# Mutating a nanobody against RPABC1

The binder covers a surface of exposed strands, bordered by loops and helices, on RPABC1, a subunit shared by RNA polymerases I, II and III. All structures and binding outcomes here are a computer model's estimates, not measurements.

Target sequence: MDDEAETYKLWRIRKTVLQMCHDRGYLVSQDELDQSLEQFKGVFGDKPSEGKPARSQLIVMVAHNDDPTDTLIVQFPDNPKIGVDPIKGFFKKMQGDAKNARIPHSILVVQIGLTPAARELIGELQNKKFSFEVFLESELLINITEHHLVPKHVILTPEEKQELLNR

Starting nanobody: QVQLQESGGGLVQAGGSLRLSCAASGYTGSPVLNGWYRQAPGKEREFVAAINRADKTAYADSVKGRFTISRDNAKNTVYLQMNSLKPEDTAVYYCAALYVRGDWGWYWGQGTQVTVSS

Modelled complex:
């Protein structure tokens, strides 16, 4: 996938994530919700093959409008397939230094998926105080078809999506 | 690295007022959230007030109507105006900031003592 197509894909995925956070009641600024592709390029770059951006730079962290202690982090791991050690590291940081300053919710946006051991670990970490959600990048691209008047020409058939990815 | 420093604590009689300040230095990008927490002897640290990037605020029920959080972005400083103080407000007050870049997570000040005499 060339840098132009990859940049477009990363922008769309991040935009979908921000909208999802907003729909769940988290505070997302209007500038973040309305970020254009050109603005995304200005902040993150347009050369993902050169690490501009690296996926890890796309991180989102937001606090709920009604409860600022209800925080959500969205991470974009650089490794295409995620093993046990990164999951342990994420969970340790989510626990925080004090009981009342933890990060209770995490979303991972993964390229290929999880190892079987990592999937099992995530299942074990789910509880009333912490949640992990995992999305494939492909799952988040599909959600762009639910948008308003303008994005219909960004709604892709499977064939059109494959052509964009092959660019 | 971000450093947070509280000031403005002290001894005050019940019904009085204090204004706490939290100055940020080092990397001072826009945090997701600024907040105040407090810890009384023998108790867990508890939420007091928070302000987000859009200046929306939230308060613990025990301080609503008496405490006001505000921010001065030009000075990288967050304030807690505490009015109508009660002896049960006695605690060490900590400012906190939630950052998303660099070493993401919560950053804490060292705390400032507030003592309310009856």
């Amino acid at each position: 996938m060339d840098d132009e197509a990859e940049t477009y894909k990363l922008w769309r995925i991040r935009k979908t994530v921000l909208q999802m956070c907003h729909d769940r009641g988290y505070l997302v600024s209007q500038d973040e919700l309305d970020q254009s592709l050109e603005q995304f390029k200005g902040v993150f770059g347009d050369k993902p093959s050169e690490g501009k951006p690296a996926r890890s730079q796309l991180i989102v962290m937001v606090a709920h409008n009604d409860d600022p202690t209800d925080t959500l982090i969205v991470q974009f791991p650089d490794n295409p397939k995620i093993g046990v050690d990164p999951i342990k590291g994420f969970f340790k940081k989510m626990q925080g230094d004090a009981k009342n300053a933890r990060i209770p919710h995490s979303i991972l946006v993964v390229q290929i998926g999880l190892t079987p051991a990592a999937r099992e670990l995530i299942g074990e970490l789910q509880n009333k105080k912490f949640s992990f959600e995992v999305f494939l990048e492909s799952e988040l691209l599909i959600n762009i078809t639910e948008h308003h008047l303008v994005p219909k020409h960004v709604i892709l058939t499977p064939e059109e999506k494959q052509e964009l990815l092959n660019r | 690295q971000v450093q947070l420093q509280e000031s403005g604590g002290g001894l005050v009689q019940a019904g009085g007022s204090l204004r706490l300040s939290c100055a940020a230095s080092g990397y001072t990008g826009s945090p997701v959230l600024n907040g105040w927490y407090r810890q009384a002897p023998g108790k867990e640290r508890e939420f007091v007030a928070a302000i987000n990037r859009a200046d929306k605020t939230a308060y613990a029920d025990s301080v609503k109507g008496r405490f006001t959080i505000s921010r001065d972005n030009a000075k990288n400083t967050v304030y807690l105006q505490m009015n109508s103080l009660k002896p049960e407000d006695t605690a060490v007050y900590y400012c906190a900031a939630l950052y998303v870049r660099g070493d993401w997570g919560w950053y804490w000040g060292q705390g400032t003592q507030v003592t309310v005499s009856s």

Numbering is sequential along each chain, not by an antibody scheme. Every mutation is in the binder, and each design is made from the best so far, called the parent.

## p.Val32Leu, p.Leu98Asn and p.Tyr99Arg

In what direction, if any, would these mutations move predicted binding? Downward. In the parent, Val32 (CDR1) and Leu98 (CDR3) rest on target Met61, while Tyr99 has no steady partner. The variant has no reliable placement. Polar asparagine may suit the greasy methionine poorly, though its effect is not isolated.

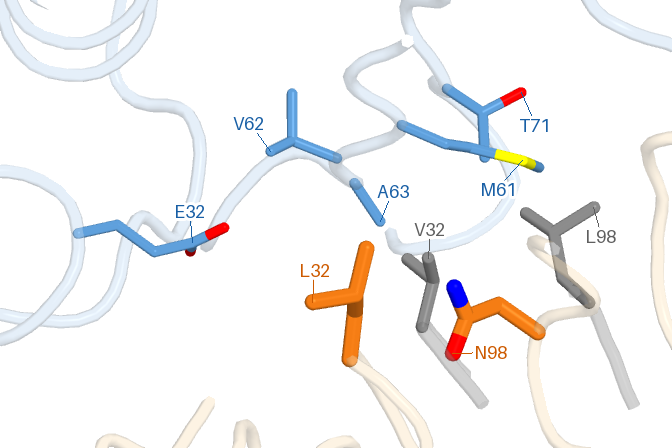
Binder p.Val32Leu and p.Leu98Asn near target Met61 and Ala63, with old side chains gray, new ones orange and target residues blue. Throughout, dashed lines are the polar contacts of just the one model drawn; only those that persist from model to model count as bonds in the text.

## p.Leu33Phe, p.Ala58Asn and p.Trp104Lys

Is the binder improved by this set? It appears not; predicted binding worsens. Leu33 (CDR1) and Ala58 (CDR2) originally touch target Pro68. Trp104 (CDR3) lies against target Ile59, Met61, Ile73, Lys93 and Ile103, and hydrogen-bonds to the Lys93 backbone. The variant's position is uncertain, and lysine plausibly cannot replace a broad ring in this mostly hydrophobic site.

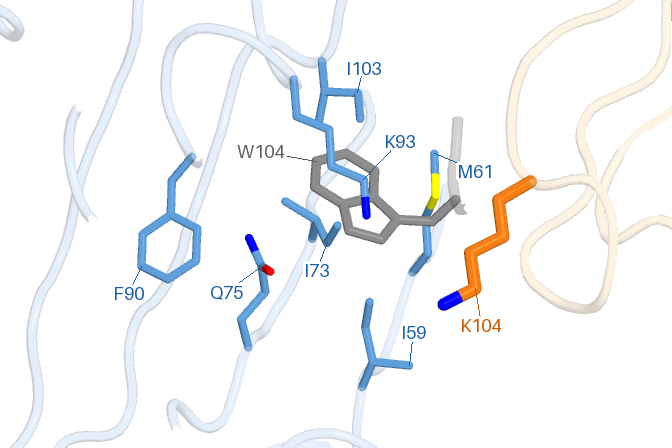
p.Trp104Lys beside target Ile59, Met61, Ile73 and Lys93.

## p.Arg53Tyr and p.Trp104Phe

Which binds more strongly, this variant or the parent? The parent, by prediction. Tyrosine lacks the charge that pairs Arg53 (CDR2) with target Glu32, and phenylalanine is smaller than tryptophan, with no ring NH to donate a hydrogen bond. Either loss could explain why no dependable complex emerges.

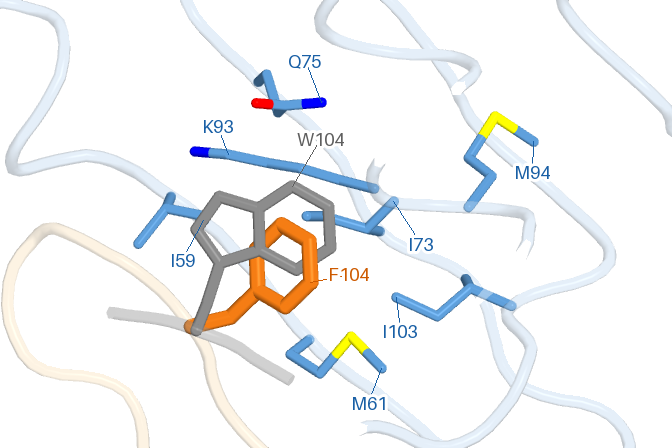
p.Trp104Phe beside target Met61, Ile73 and Lys93.

## p.Val32Tyr, p.Lys56Thr and p.Val100Phe

Does binding get worse or better with these changes? Worse, the model suggests. Both valines contact target Met61, with Val100 (CDR3) also reaching target Ile59, while Lys56 (CDR2) grazes target Asn65. The variant does not dock convincingly. Adding rings at both positions may crowd the strand, but no single mutation can be blamed.

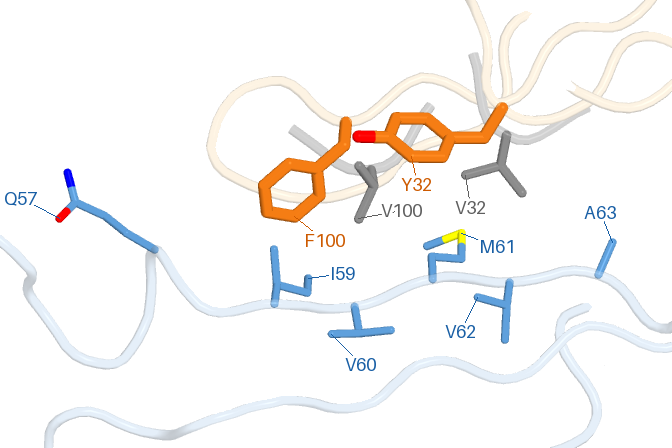
p.Val32Tyr and p.Val100Phe laid onto the parent's pose, near target Ile59 and Met61.

## p.Leu33Ala, p.Asn52Leu and p.Leu98Lys

Tighter or looser binding after these mutations? Looser, as modelled, with no trustworthy pose. In the parent, Leu33 covers target Ala63 and Pro68, Asn52 (CDR2) touches target Leu27, and Leu98 meets target Met61. Alanine offers less surface, leucine removes a polar amide, and lysine brings charge to a nonpolar contact. Any of these could matter.

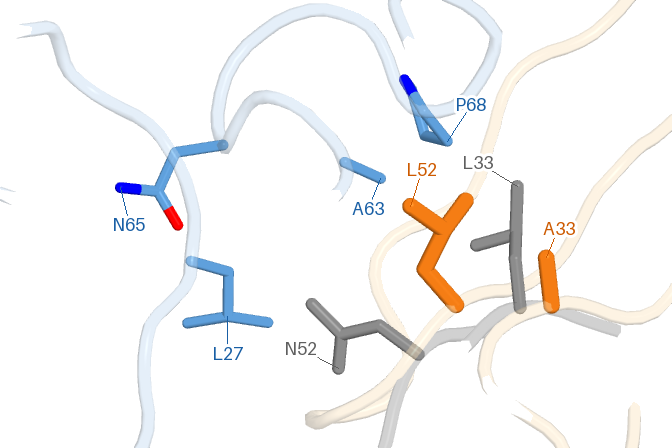
p.Leu33Ala and p.Asn52Leu near target Leu27, Ala63 and Pro68.

## p.Ala58Met and p.Asp103Gln

Which way would this pair move binding? Downward, in the prediction. Methionine needs more room than Ala58 beside target Pro68, and neutral glutamine cannot keep the salt bridge from Asp103 (CDR3) to target Lys93. With the variant's placement unsettled, both explanations remain open.

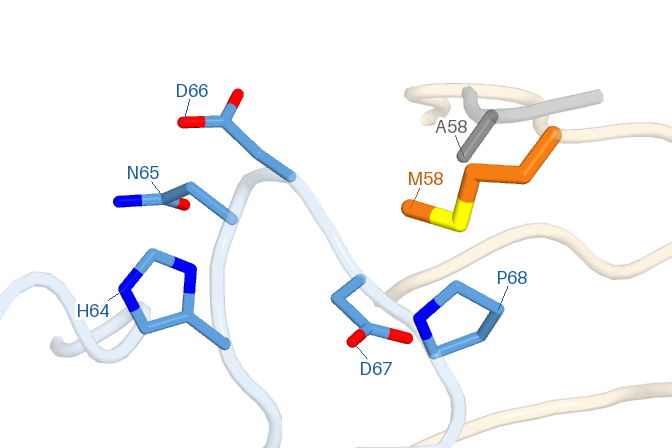
p.Ala58Met beside the target loop from His64 to Pro68.

## p.Arg53Tyr and p.Trp104Tyr

Do these tyrosines improve the binder? Apparently not; computed binding weakens, and no clear pose forms. Tyrosine can donate a hydrogen bond, but may not fill tryptophan's site by target Ile73 and Lys93. Binder Arg53 again loses its charge, so the result cannot be assigned to position 104.

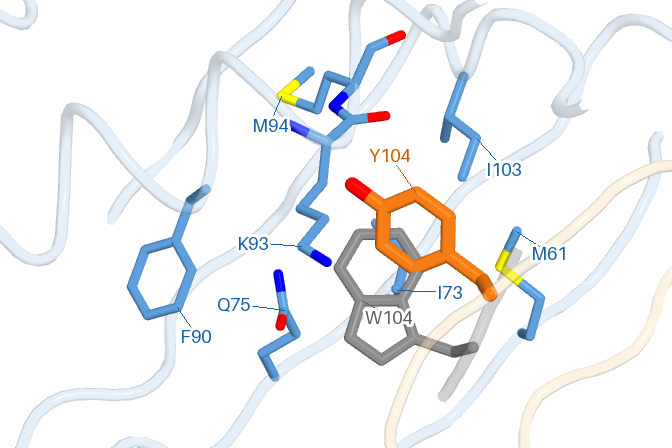
p.Trp104Tyr beside target Ile73, Lys93 and Ile103.

## p.Leu33Val and p.Leu98Ile

Ranked against the parent, how strongly does this variant bind? It is predicted to be far stronger, and becomes the new parent. Val33 keeps target Pro68 but releases target Ala63, while Ile98 stays on target Met61.

The whole binder shifts. Its Val32 picks up target Ala63, and its framework Tyr37 packs against target Asn100 and hydrogen-bonds to that residue's backbone. Binder Phe47 leaves target Pro68, and binder Val100 leaves target Ile59. These conservative hydrophobic swaps may permit a better seating, though neither earns the credit alone.

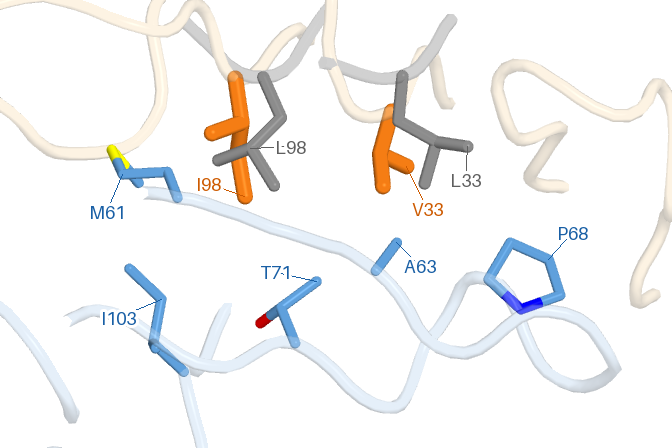
p.Leu33Val and p.Leu98Ile near target Met61, Ala63 and Pro68.

## p.Val33Tyr, p.Ile98Phe and p.Gly105Met

Is binding worse or better with this combination? Much worse, most likely, since the model finds no credible docking. Val33 sits on target Pro68, Ile98 sits on target Met61, and Gly105 (CDR3) only brushes that methionine. Every replacement is bulkier, which suggests crowding.

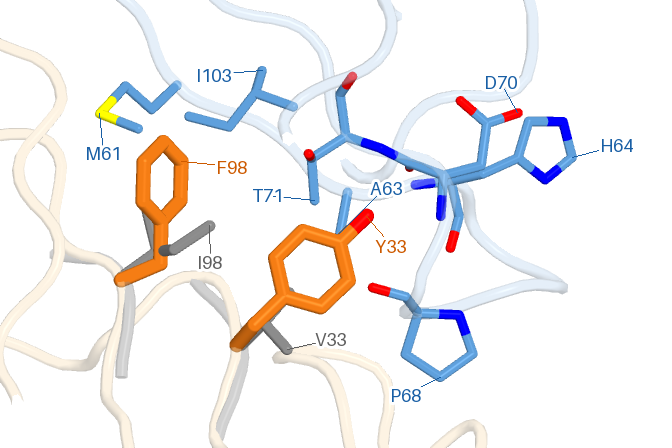
p.Val33Tyr and p.Ile98Phe laid onto the parent's pose, near target Met61 and Pro68.

## p.Ile98Asn and p.Trp104Glu

Tighter or looser after this pair? Looser, by prediction. Asn98 only skims target Met61 and Thr71. Glu104 forms a salt bridge with target Lys93 but gives up tryptophan's backbone hydrogen bond and broad packing, which in this parent extends to target Gln75, Phe90 and Met94.

Elsewhere, binder Arg45 and Trp108 gain hydrogen bonds to the target backbone and binder Arg53 pairs with target Glu32, while binder Tyr37 loses its contacts. The added polar links seem not to repay the lost packing.

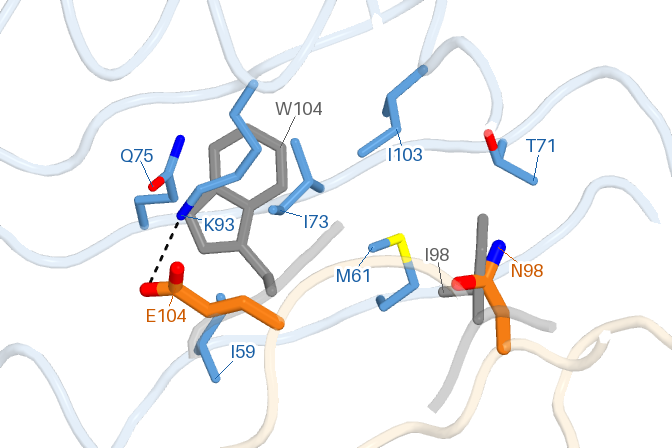
p.Ile98Asn and p.Trp104Glu near target Met61, Ile73 and Lys93.

## p.Asn52His

In what direction would p.Asn52His move predicted binding? Sharply upward, and it is carried forward. In this parent, Asn52 hydrogen-bonds to the backbone of target His64 and Asn65 and touches target Pro68. Histidine retains all of this and adds packing on target Leu27, Ala63 and Asn65, although binder Arg45 slips off target Ala98. The ring probably fills the space better while still satisfying the loop's backbone.

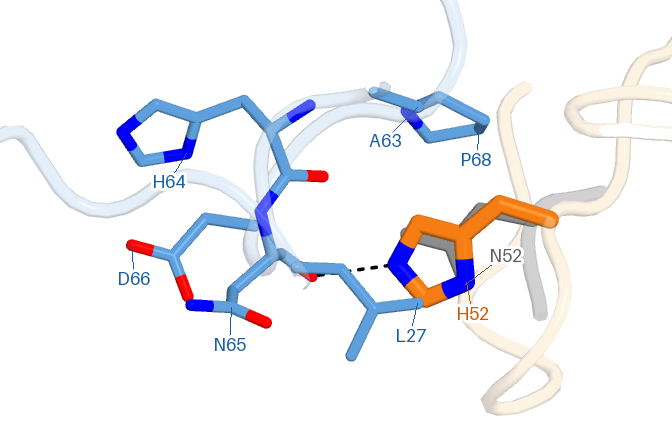
p.Asn52His among target Leu27, Ala63, His64, Asn65 and Pro68.

## p.Ile51Trp

Is the binder improved by p.Ile51Trp? It appears not; predicted binding falls steeply and the pose becomes unreliable. Ile51 (CDR2) has only a glancing contact with target Pro68, so contacts do not explain this. Tryptophan might distort the loop carrying binder His52.

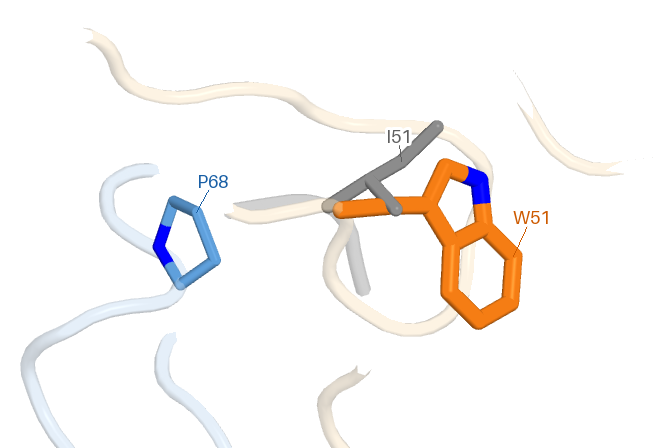
p.Ile51Trp laid onto the parent's pose, near target Pro68.

## p.Arg101His, p.Asp103Arg and p.Gly105Asp

Which ranks higher for binding, this CDR3 variant or the parent? The parent, by a wide predicted margin; the variant cannot be placed with confidence. Arg101 and Gly105 lack steady target contacts, but Asp103 pairs with target Lys93. Reversing that charge could turn attraction into repulsion, and replacing glycine may also strain the loop.

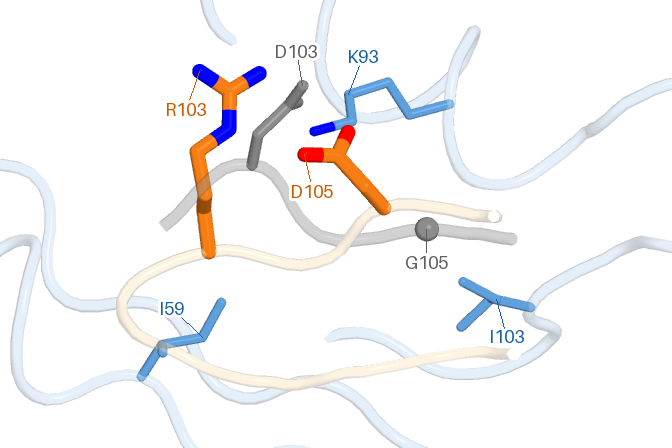
p.Asp103Arg and p.Gly105Asp laid onto the parent's pose, near target Lys93.

## p.Ile98Leu, p.Tyr99Asp and p.Val100Tyr

Do these mutations make binding worse or better? Better, according to the model, and the variant becomes the parent. The restored Leu98 reaches beyond target Met61 to Thr71 and Ile103. Tyr100 spans target Ile59 and Met61, where this parent's valine touches only Ile59. Asp99 grazes target Met61, whereas Tyr99 has no steady contact. Fuller coverage of the hydrophobic strands is a plausible shared cause.

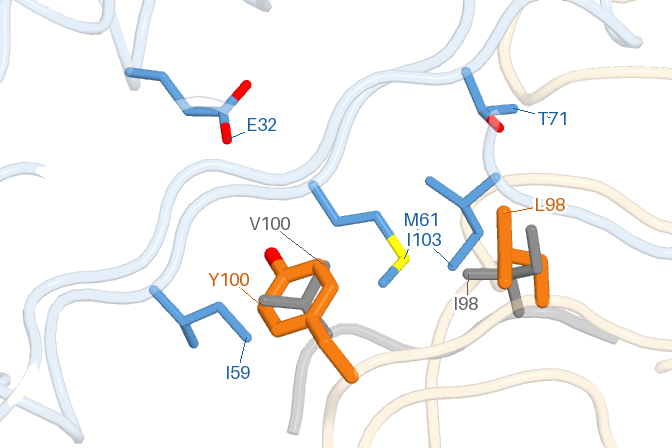
p.Ile98Leu and p.Val100Tyr near target Ile59, Met61, Thr71 and Ile103.

## p.Ala50Arg

Tighter or looser after p.Ala50Arg? Much looser, as computed, and no convincing complex remains. Ala50 (CDR2) lies against target Pro68, where a long, charged side chain probably finds too little room.

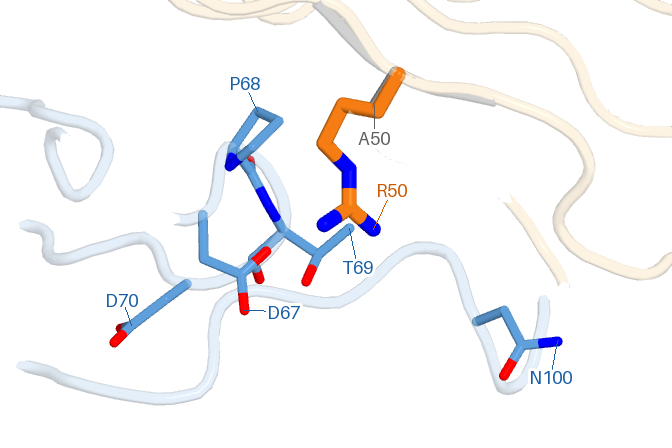
p.Ala50Arg laid onto the parent's pose, near target Asp67, Pro68 and Thr69.

## What the target wants

The best design carries p.Leu33Val, p.Asn52His, p.Tyr99Asp and p.Val100Tyr. It has a confidently modelled interface and is predicted to bind far better than the start.

Final nanobody: QVQLQESGGGLVQAGGSLRLSCAASGYTGSPVVNGWYRQAPGKEREFVAAIHRADKTAYADSVKGRFTISRDNAKNTVYLQMNSLKPEDTAVYYCAALDYRGDWGWYWGQGTQVTVSS

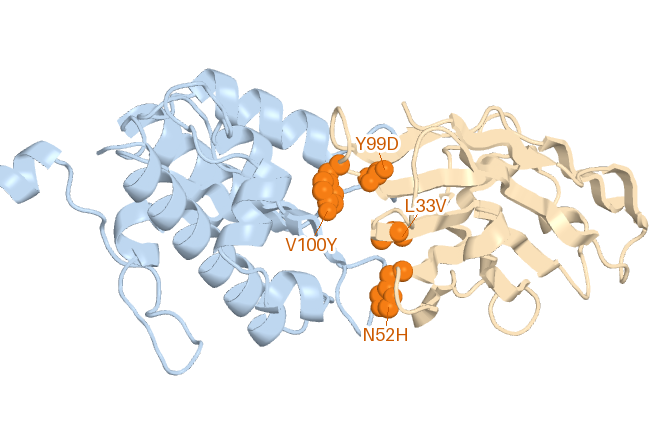
The final complex, with the target pale blue, the binder pale orange and side chains that differ from the start as orange spheres.

The predictions favor hydrophobic cover over the strand bearing target Ile59 and Met61, supplied by binder Val32, Leu98, Tyr100 and Trp104. Every design replacing that tryptophan fares worse, though always alongside other mutations. Next to it, binder Asp103 provides a negative partner for target Lys93.

Around target Pro68, they favor compact binder side chains: Val33, Ala50 and Ala58. The clearest single gain is binder His52, which combines ring packing with hydrogen bonds to the target loop's backbone.

They argue against arginine at binder position 50 and tryptophan at 51. Less directly, they discourage large rings at 33, polar or charged residues at 98, loss of the acid at 103, and trading the packing of Trp104 for a salt bridge.